Designing a minibinder against a Eubacteriales phosphoesterase

An arginine is the most distinctive residue of this site on a phosphoesterase from Eubacteriales. It sits among loops that also carry a lysine, exposed aromatic rings and a cluster of histidines and aspartates. Every structure described here was computed, and any effect on binding is a prediction that was never measured.

Target sequence: MKVLVFSDSHSNIENMEKAIKMFENEIVGIIHLGDYVGDVEKIKKIYKDKCFLQVSGNNDFTDISNEKIVDINGYKVFLTHGHEYNVYFGIDKLYYRLNEIGVNIGLYGHTHKPFVFFEDDFLILNPGSISFPRGFSVSTFALIEFLDNISYKFYGIFDDTIKEITK

Starting binder, 85 residues: SEKEFEDELKGLKAVVDAVKRNGGSEVTLEASLDVLDDFVNELGIPKRYLKDVQEIFDVIKEFVKNDPRLLEYHDKVYKDFKALL

The predicted pose of the binder on its target:
């Protein structure tokens, strides 16, 4: 099972549409980690046969939860925007939270920077911002494959070209 | 919200205080600029905190001024901040 992971689209759906079109025949679903949940509603109208999972961000005013635990192919995955976990300065609070709830996979956003920690069957991943990268990064997203083990890839958006990047 | 701004500002002030005492790693200084960019370009800054944010920019600049990459990032975000003043 392959899933696209986006965050921090901020009213711009163009890059999400491009990424989904590139992978539409490979993926079963899309995760969006907040800012803004309304962008997912627009994409749902285009891709009605895809599964969407979303959490709200710090700039979302909605009934959608800011965190969830979901099951993907037998893996428990913690979804959060990350703004409650001090994620600008590291993953320590998020790592502690995952251990508290017995979950080995955490996906977060908020920082607008791609990040991955993958050690000892423990995955923490931020796809970066699909729309507004921070610092000198580019707009990014992730693709996660949930099989007998977990694998991931990051992609950067260079003008209108999507290329795999190393993280 | 103003509550979310205040919570993030409190965290950033603690980091900046540590930077003043002990210096900051490249990672810590860049993360501080990420928070400042969030304040300026996303979350918004309540008017009563503009001076606090200005003081944080001043501190960070002293620690990045000999790092061309981080100085460029600082100056980009600071330009946006100045437009709010």
């Amino acid at each position: 099972m392959k899933v696209l992971v986006f965050s921090d689209s901020h009213s711009n759906i163009e890059n999400m549409e491009k990424a989904i079109k590139m992978f539409e025949n490979e993926i079963v679903g899309i995760i969006h980690l907040g800012d803004y949940v309304g962008d997912v509603e627009k994409i749902k109208k285009i891709y009605k046969d895809k599964c969407f999972l979303q959490v709200s961000g710090n700039n979302d005013f909605t009934d959608i939860s800011n965190e969830k635990i979901v099951d993907i192919n037998g893996y428990k995955v913690f979804l959060t925007h990350g703004h409650e976990y001090n994620v600008y300065f590291g993953i320590d609070k998020l790592y502690y939270r995952l251990n508290e709830i017995g979950v080995n996979i955490g996906l977060y956003g908020h920082t607008h920077k791609p990040f991955v920690f993958f050690e000892d069957d423990f995955l923490i991943l931020n796809p970066g911002s699909i729309s507004f990268p921070r610092g000198f990064s580019v707009s990014t997203f992730a693709l996660i494959e949930f099989l007998d083990n977990i694998s991931y890839k990051f992609y950067g958006i260079f003008d209108d070209t999507i290329k795999e990047i190393t993280k | 919200s103003e509550k979310e701004f205040e919570d993030e500002l409190k965290g950033l002030k603690a980091v900046v205080d540590a930077v003043k005492r002990n210096g900051g790693s490249e990672v810590t200084l860049e993360a501080s600029l990420d928070v400042l960019d969030d304040f300026v370009n996303e979350l918004g800054i309540p008017k009563r905190y503009l001076k606090d944010v200005q003081e944080i920019f001043d501190v960070i600049k002293e620690f990045v001024k000999n790092d061309p990459r981080l100085l460029e990032y600082h100056d980009k975000v600071y330009k946006d901040f100045k437009a709010l003043l």

In the starting model, the binder's second helix made most of the contacts. Its D37 and E42 formed salt bridges with that arginine, target R134, while its E30 and D34 paired with target K113. The first helix reached target N58, F89 and H110, and the fourth lay against target G135 and F136. Each round mutated the best design so far and was compared with it.

Round 1 combined E4I, E8M, D34E and V35I, and predicted affinity decreased sharply. Binder E4 had rested on target N58, E8 had hydrogen-bonded to target H110, and D34 and V35 had both met target Y88. The variant could not be placed reliably on the target. Losing a hydrogen bond or crowding the tyrosine might have contributed, but no single mutation could be blamed.

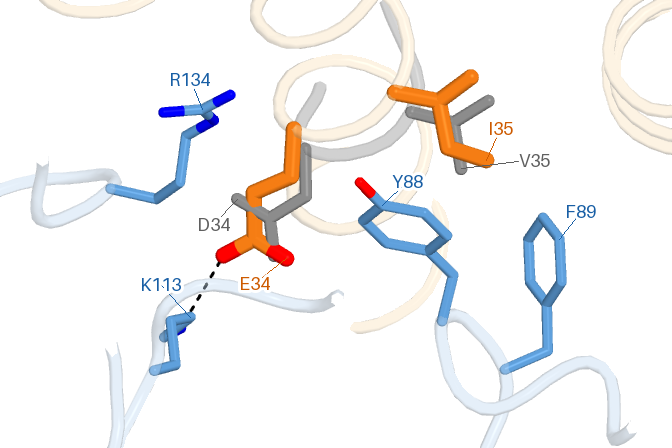
D34E and V35I are shown with target Y88, F89, K113 and R134, with old side chains gray, new ones orange and target residues blue. Dashes in these pictures mark polar contacts in a single prediction; a bond that most other predictions lack is treated as absent in the text.

With L12D, E30L, V35A and D38H, round 2 was expected to be a much weaker binder, and its position on the target was uncertain. The set put a charge at binder position 12, which had grazed target F89, and removed E30's salt bridge to target K113. It also shrank V35 and replaced D38, both neighbors of target Y88. Their separate effects could not be read from this result.

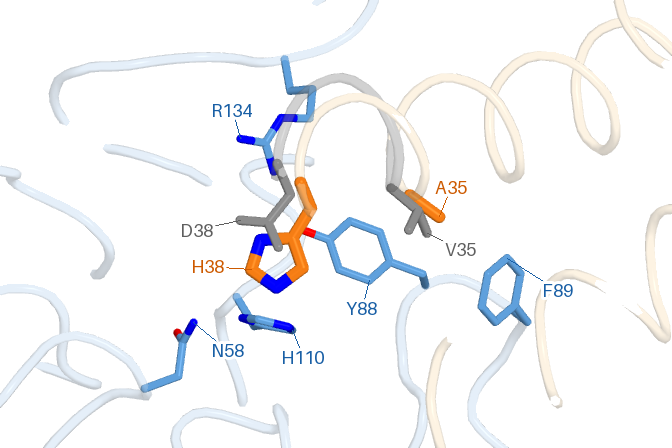
D38H and V35A are shown with target N58, Y88, F89, H110 and R134.

Round 3 tried D34W alone, and predicted affinity fell steeply. The binder's aspartate had fitted against target Y88, K113 and R134, forming a salt bridge with the lysine. No dependable model of the complex emerged, plausibly because a large, neutral indole suited neither the space nor the positive charge around it.

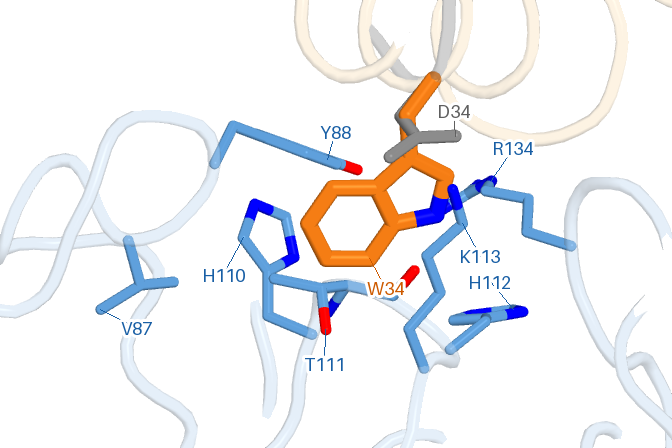
D34W, laid onto the earlier design's pose, is shown with target Y88, K113, R134 and nearby residues.

Y73H, in round 4, was expected to be a far weaker binder. The tyrosine on the binder's fourth helix had lain against target G135 and F136. Glycine leaves backbone exposed for a flat ring to cover, and the smaller, more polar histidine may have covered it poorly, though the variant's placement was too doubtful to tell.

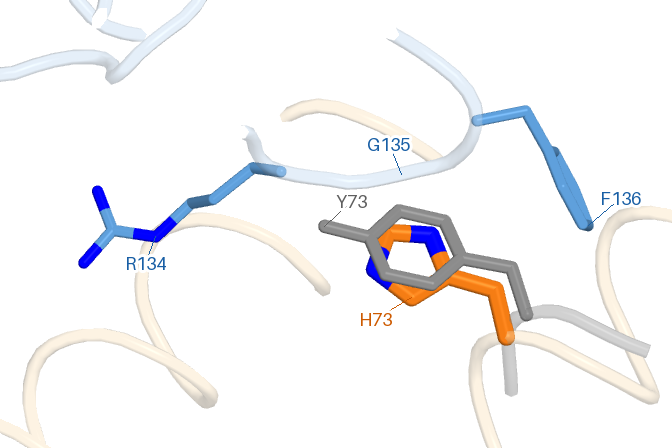
Y73H is shown with target R134, G135 and F136.

Round 5 tested Y73M, and predicted affinity decreased, though less than with histidine. Methionine kept a hydrophobic side chain but gave up the ring, and again the binder found no convincing position. Together, the two substitutions suggested that target G135 and F136 favored a broad, largely nonpolar partner.

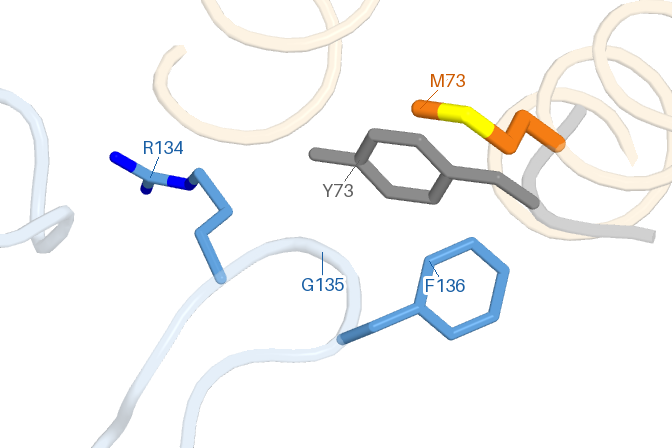
Y73M is shown with target R134, G135 and F136.

A31L, D38E, E42D and Y73N went in together in round 6, with a large drop in predicted affinity and no trustworthy pose. Binder E42 had reached target H10, H112 and R134, a span that aspartate might not manage. The set also enlarged the binder side chains beside target F89 and Y88 and removed the ring at position 73, so several explanations remained open.

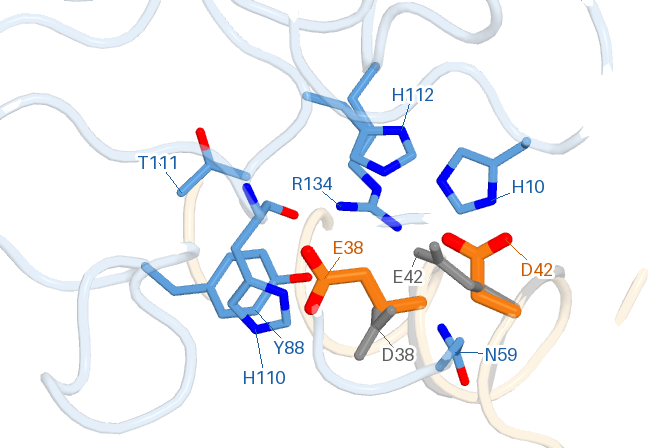
E42D and D38E, laid onto the earlier design's pose, are shown with target H10, Y88, H112, R134 and nearby residues.

In round 7, E30F was expected to be a weaker binder. The glutamate on the binder's second helix had formed a salt bridge with target K113, which phenylalanine cannot do. The variant's placement was unreliable, but the outcome suggested that a ring was a poor exchange for that charge.

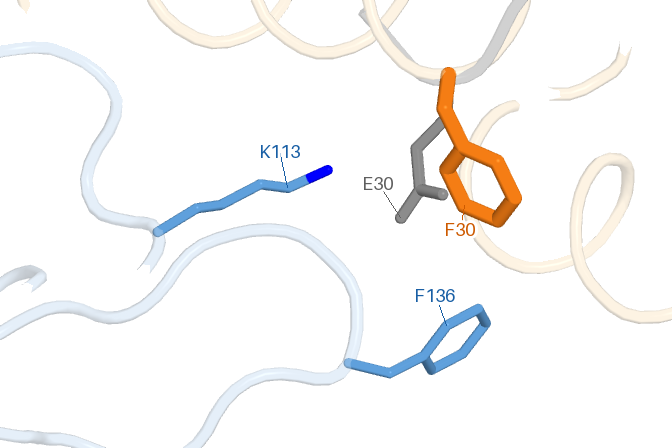
E30F is shown with target K113 and F136.

Round 8 introduced E72P and left predicted affinity about the same. Binder E72 had leaned on target F136, whereas the proline had no consistent contact with the target. That contact therefore seemed dispensable, but the mutation offered no gain and was not kept.

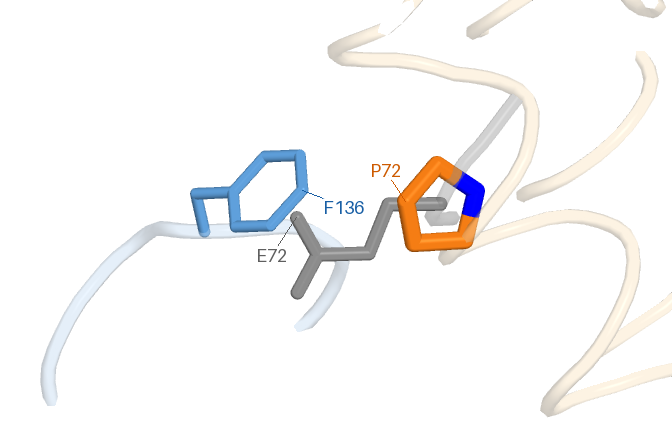
E72P is shown with target F136.

Round 9 made D38H by itself, and predicted affinity increased. The binder's aspartate had simply rested against target Y88, while the histidine both lay against it and hydrogen-bonded to it. A ring with polar nitrogens plausibly suited both aspects of tyrosine. Elsewhere, binder E4 gained a hydrogen bond to target N58, and E30 met target F136 as E72 withdrew. This became the best design so far, suggesting that the loss in round 2 had depended on the accompanying mutations.

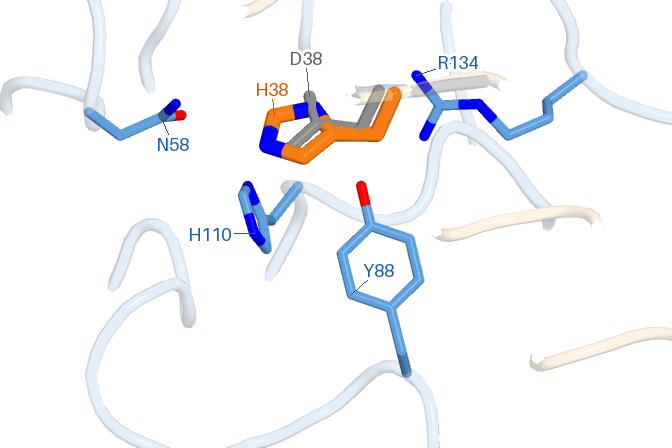
D38H is shown with target N58, Y88, H110 and R134.

K76R, in round 10, was expected to be a stronger binder. The lysine on the binder's fourth helix had made no lasting target contact, but the arginine hydrogen-bonded to the backbone of target G135. Its longer reach and additional donors probably helped while preserving the charge. The mutation was carried forward with D38H.

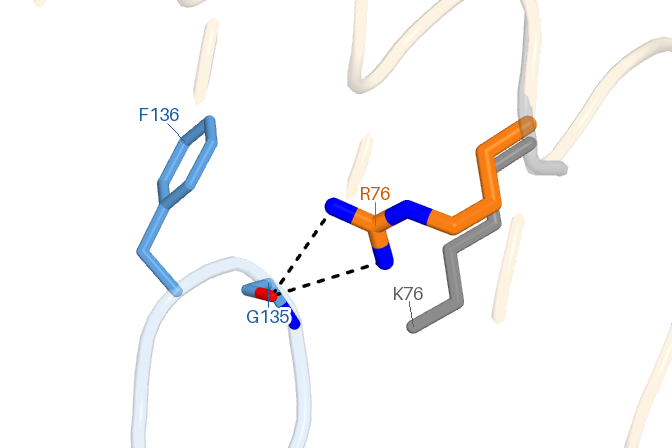
K76R is shown with target G135 and F136.

Round 11 brought E4T, L43A, D52E and D80E, and predicted affinity rose. Binder T4 only brushed target N58, giving up the glutamate's hydrogen bond, and the other three positions had no persistent target contact before or after. The contacts did not explain the gain, and no one mutation could be credited. All four joined the best design so far.

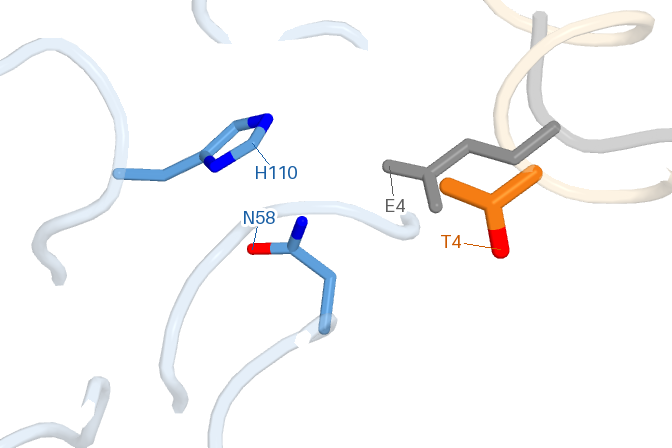
E4T is shown with target N58 and H110.

D34T followed in round 12, and predicted affinity decreased greatly. The threonine still touched target Y88 and R134 but lost the contact and salt bridge with target K113, while binder D37 lost its salt bridge to R134. New hydrogen bonds, from binder H38 to R134 and from binder Y73 to the target G135 backbone, apparently could not make up for the lost charge pairs.

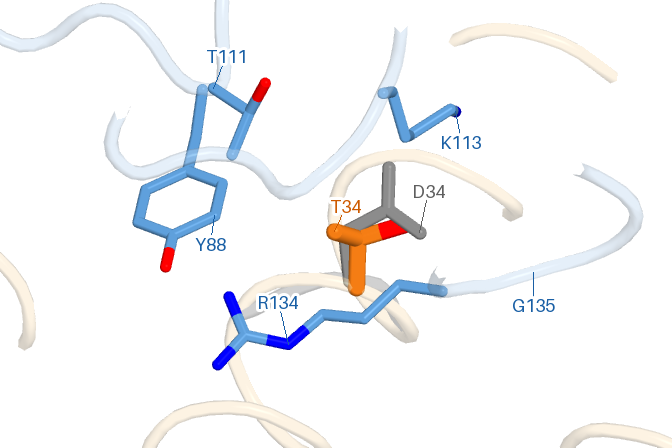
D34T is shown with target Y88, T111, K113, R134 and G135.

Round 13 tried D34N, which was expected to be a much weaker binder. Asparagine nearly matches aspartate in shape, making this a cleaner test of charge. It stayed against target Y88 and R134 but lost K113, even as binder Y73 gained a hydrogen bond to the target G135 backbone. With the tryptophan and threonine results, this pointed to a need for the carboxylate. Glutamate had been tried only in combination, so the tolerance for extra length remained unclear.

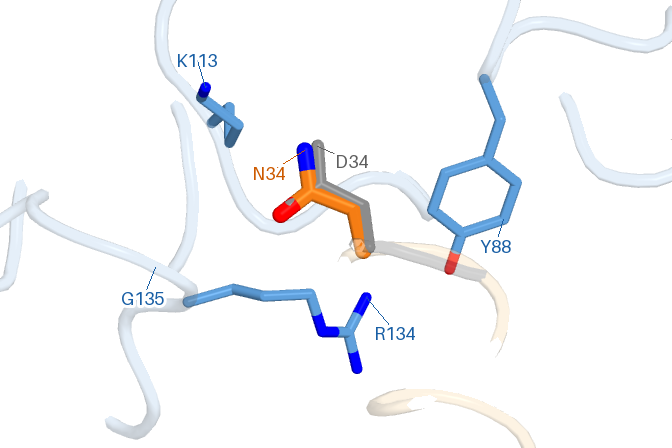
D34N is shown with target Y88, K113, R134 and G135.

With S32N in round 14, predicted affinity decreased. Both the binder's serine and its replacement only skimmed target F89, so the contacts offered no explanation.

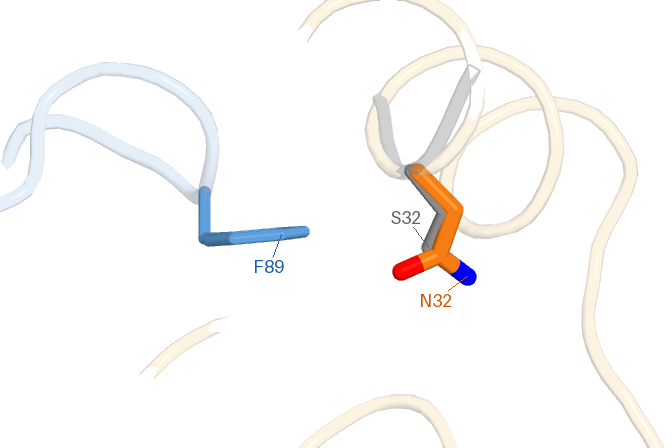
S32N is shown with target F89.

Round 15 combined A31K, R69Q, L70E and E72Y, and predicted affinity dropped substantially. Binder K31 still met target F89, and E8 newly reached it. Binder Q69 and Y72 lay against target F136, while E70 lost the leucine's faint contact there and E30 also left that ring. Binder D34 lost its contact with target Y88, and H38 its hydrogen bond to it. Disruption around the tyrosine may have outweighed the added contacts, although the responsible mutation was not isolated.

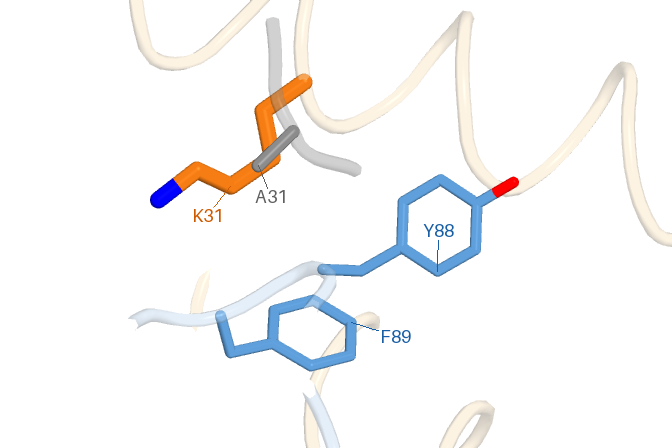
A31K is shown with target Y88 and F89.

G11W, V15F, L70W and Y73N made up round 16, which was expected to be a far weaker binder. Large rings replaced binder G11 and V15 near target F89, and L70 near target F136, while position 73 lost its tyrosine. The complex could not be modelled with confidence. Crowding was possible, but replacing the tyrosine alone had already proved costly in the predictions.

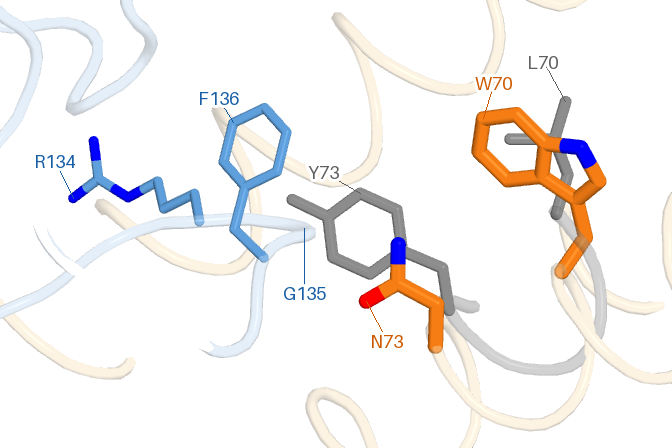
Y73N and L70W are shown with target R134, G135 and F136.

Round 17 applied E30N, S32A, V35P and H38L, and predicted affinity fell markedly, with no reliable placement. The binder lost the charge that paired with target K113, along with the histidine that hydrogen-bonded to target Y88 and by then also touched H110. Proline within the second helix could also have distorted the main binding surface. These effects could not be separated.

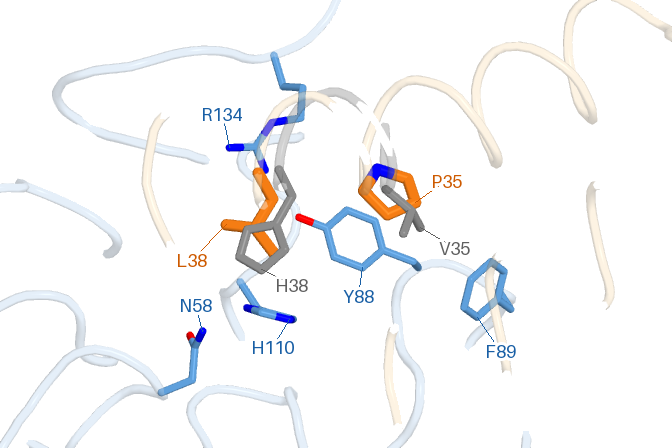
H38L and V35P are shown with target N58, Y88, F89, H110 and R134.

In round 18, D37Y was expected to be a much weaker binder. The tyrosine still lay against target R134 but could not keep the aspartate's salt bridge. Binder E30 also lost contact with target F136, and D34 no longer nestled against target K113. Binder E42 moved away from the like charge of target D8, evidently without compensating. The arginine appeared to favor an opposite charge over a ring here.

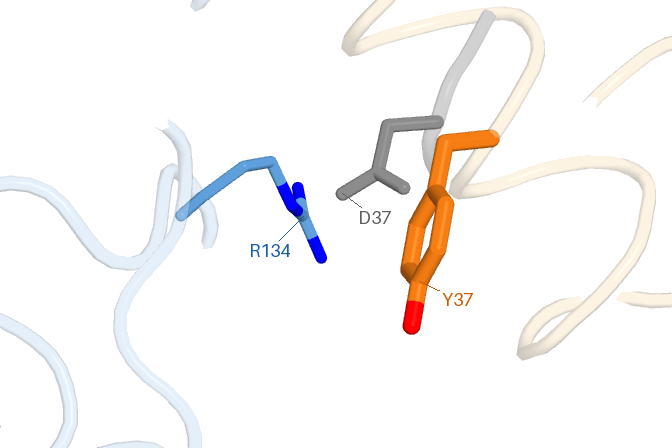
D37Y is shown with target R134.

The best design overall came from round 11 and carried E4T, D38H, L43A, D52E, K76R and D80E. It was expected to be a much stronger binder than the start, and its interface was modelled with confidence.

Final sequence: SEKTFEDELKGLKAVVDAVKRNGGSEVTLEASLDVLDHFVNEAGIPKRYLKEVQEIFDVIKEFVKNDPRLLEYHDRVYKEFKALL

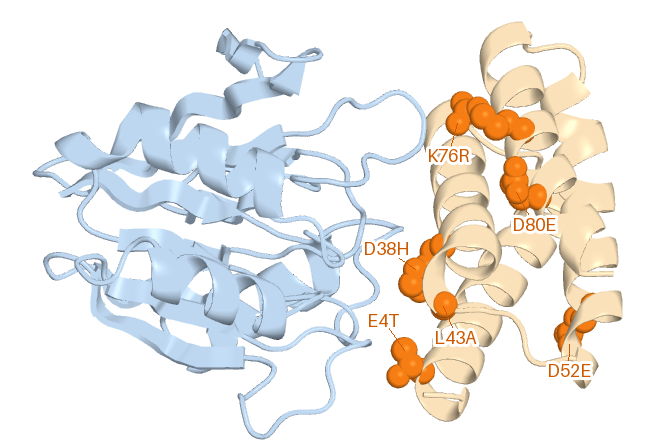
The whole final complex is shown with the target pale blue, the binder pale orange and the side chains that differ from the start as orange spheres.

For this target, the predictions favored an acidic second helix facing K113 and R134, with aspartate at binder positions 34 and 37 and glutamate at 30. Binder E42 also paired with R134 and hydrogen-bonded to target H10 and N59 in the final model, but it sat near the like charges of target D8 and D35 and was never changed alone. Target Y88 favored histidine at binder position 38, while target G135 and F136 favored tyrosine at 73. Arginine at 76 improved predicted affinity, although its backbone hydrogen bond was not among the final model's main contacts. Binder V15, A31 and V35 supplied compact nonpolar surfaces against target F89, and E8 hydrogen-bonded to target H110, but these too were changed only in groups. The predictions argued against neutralizing positions 30, 34 or 37, replacing the tyrosine at 73, or putting asparagine at 32.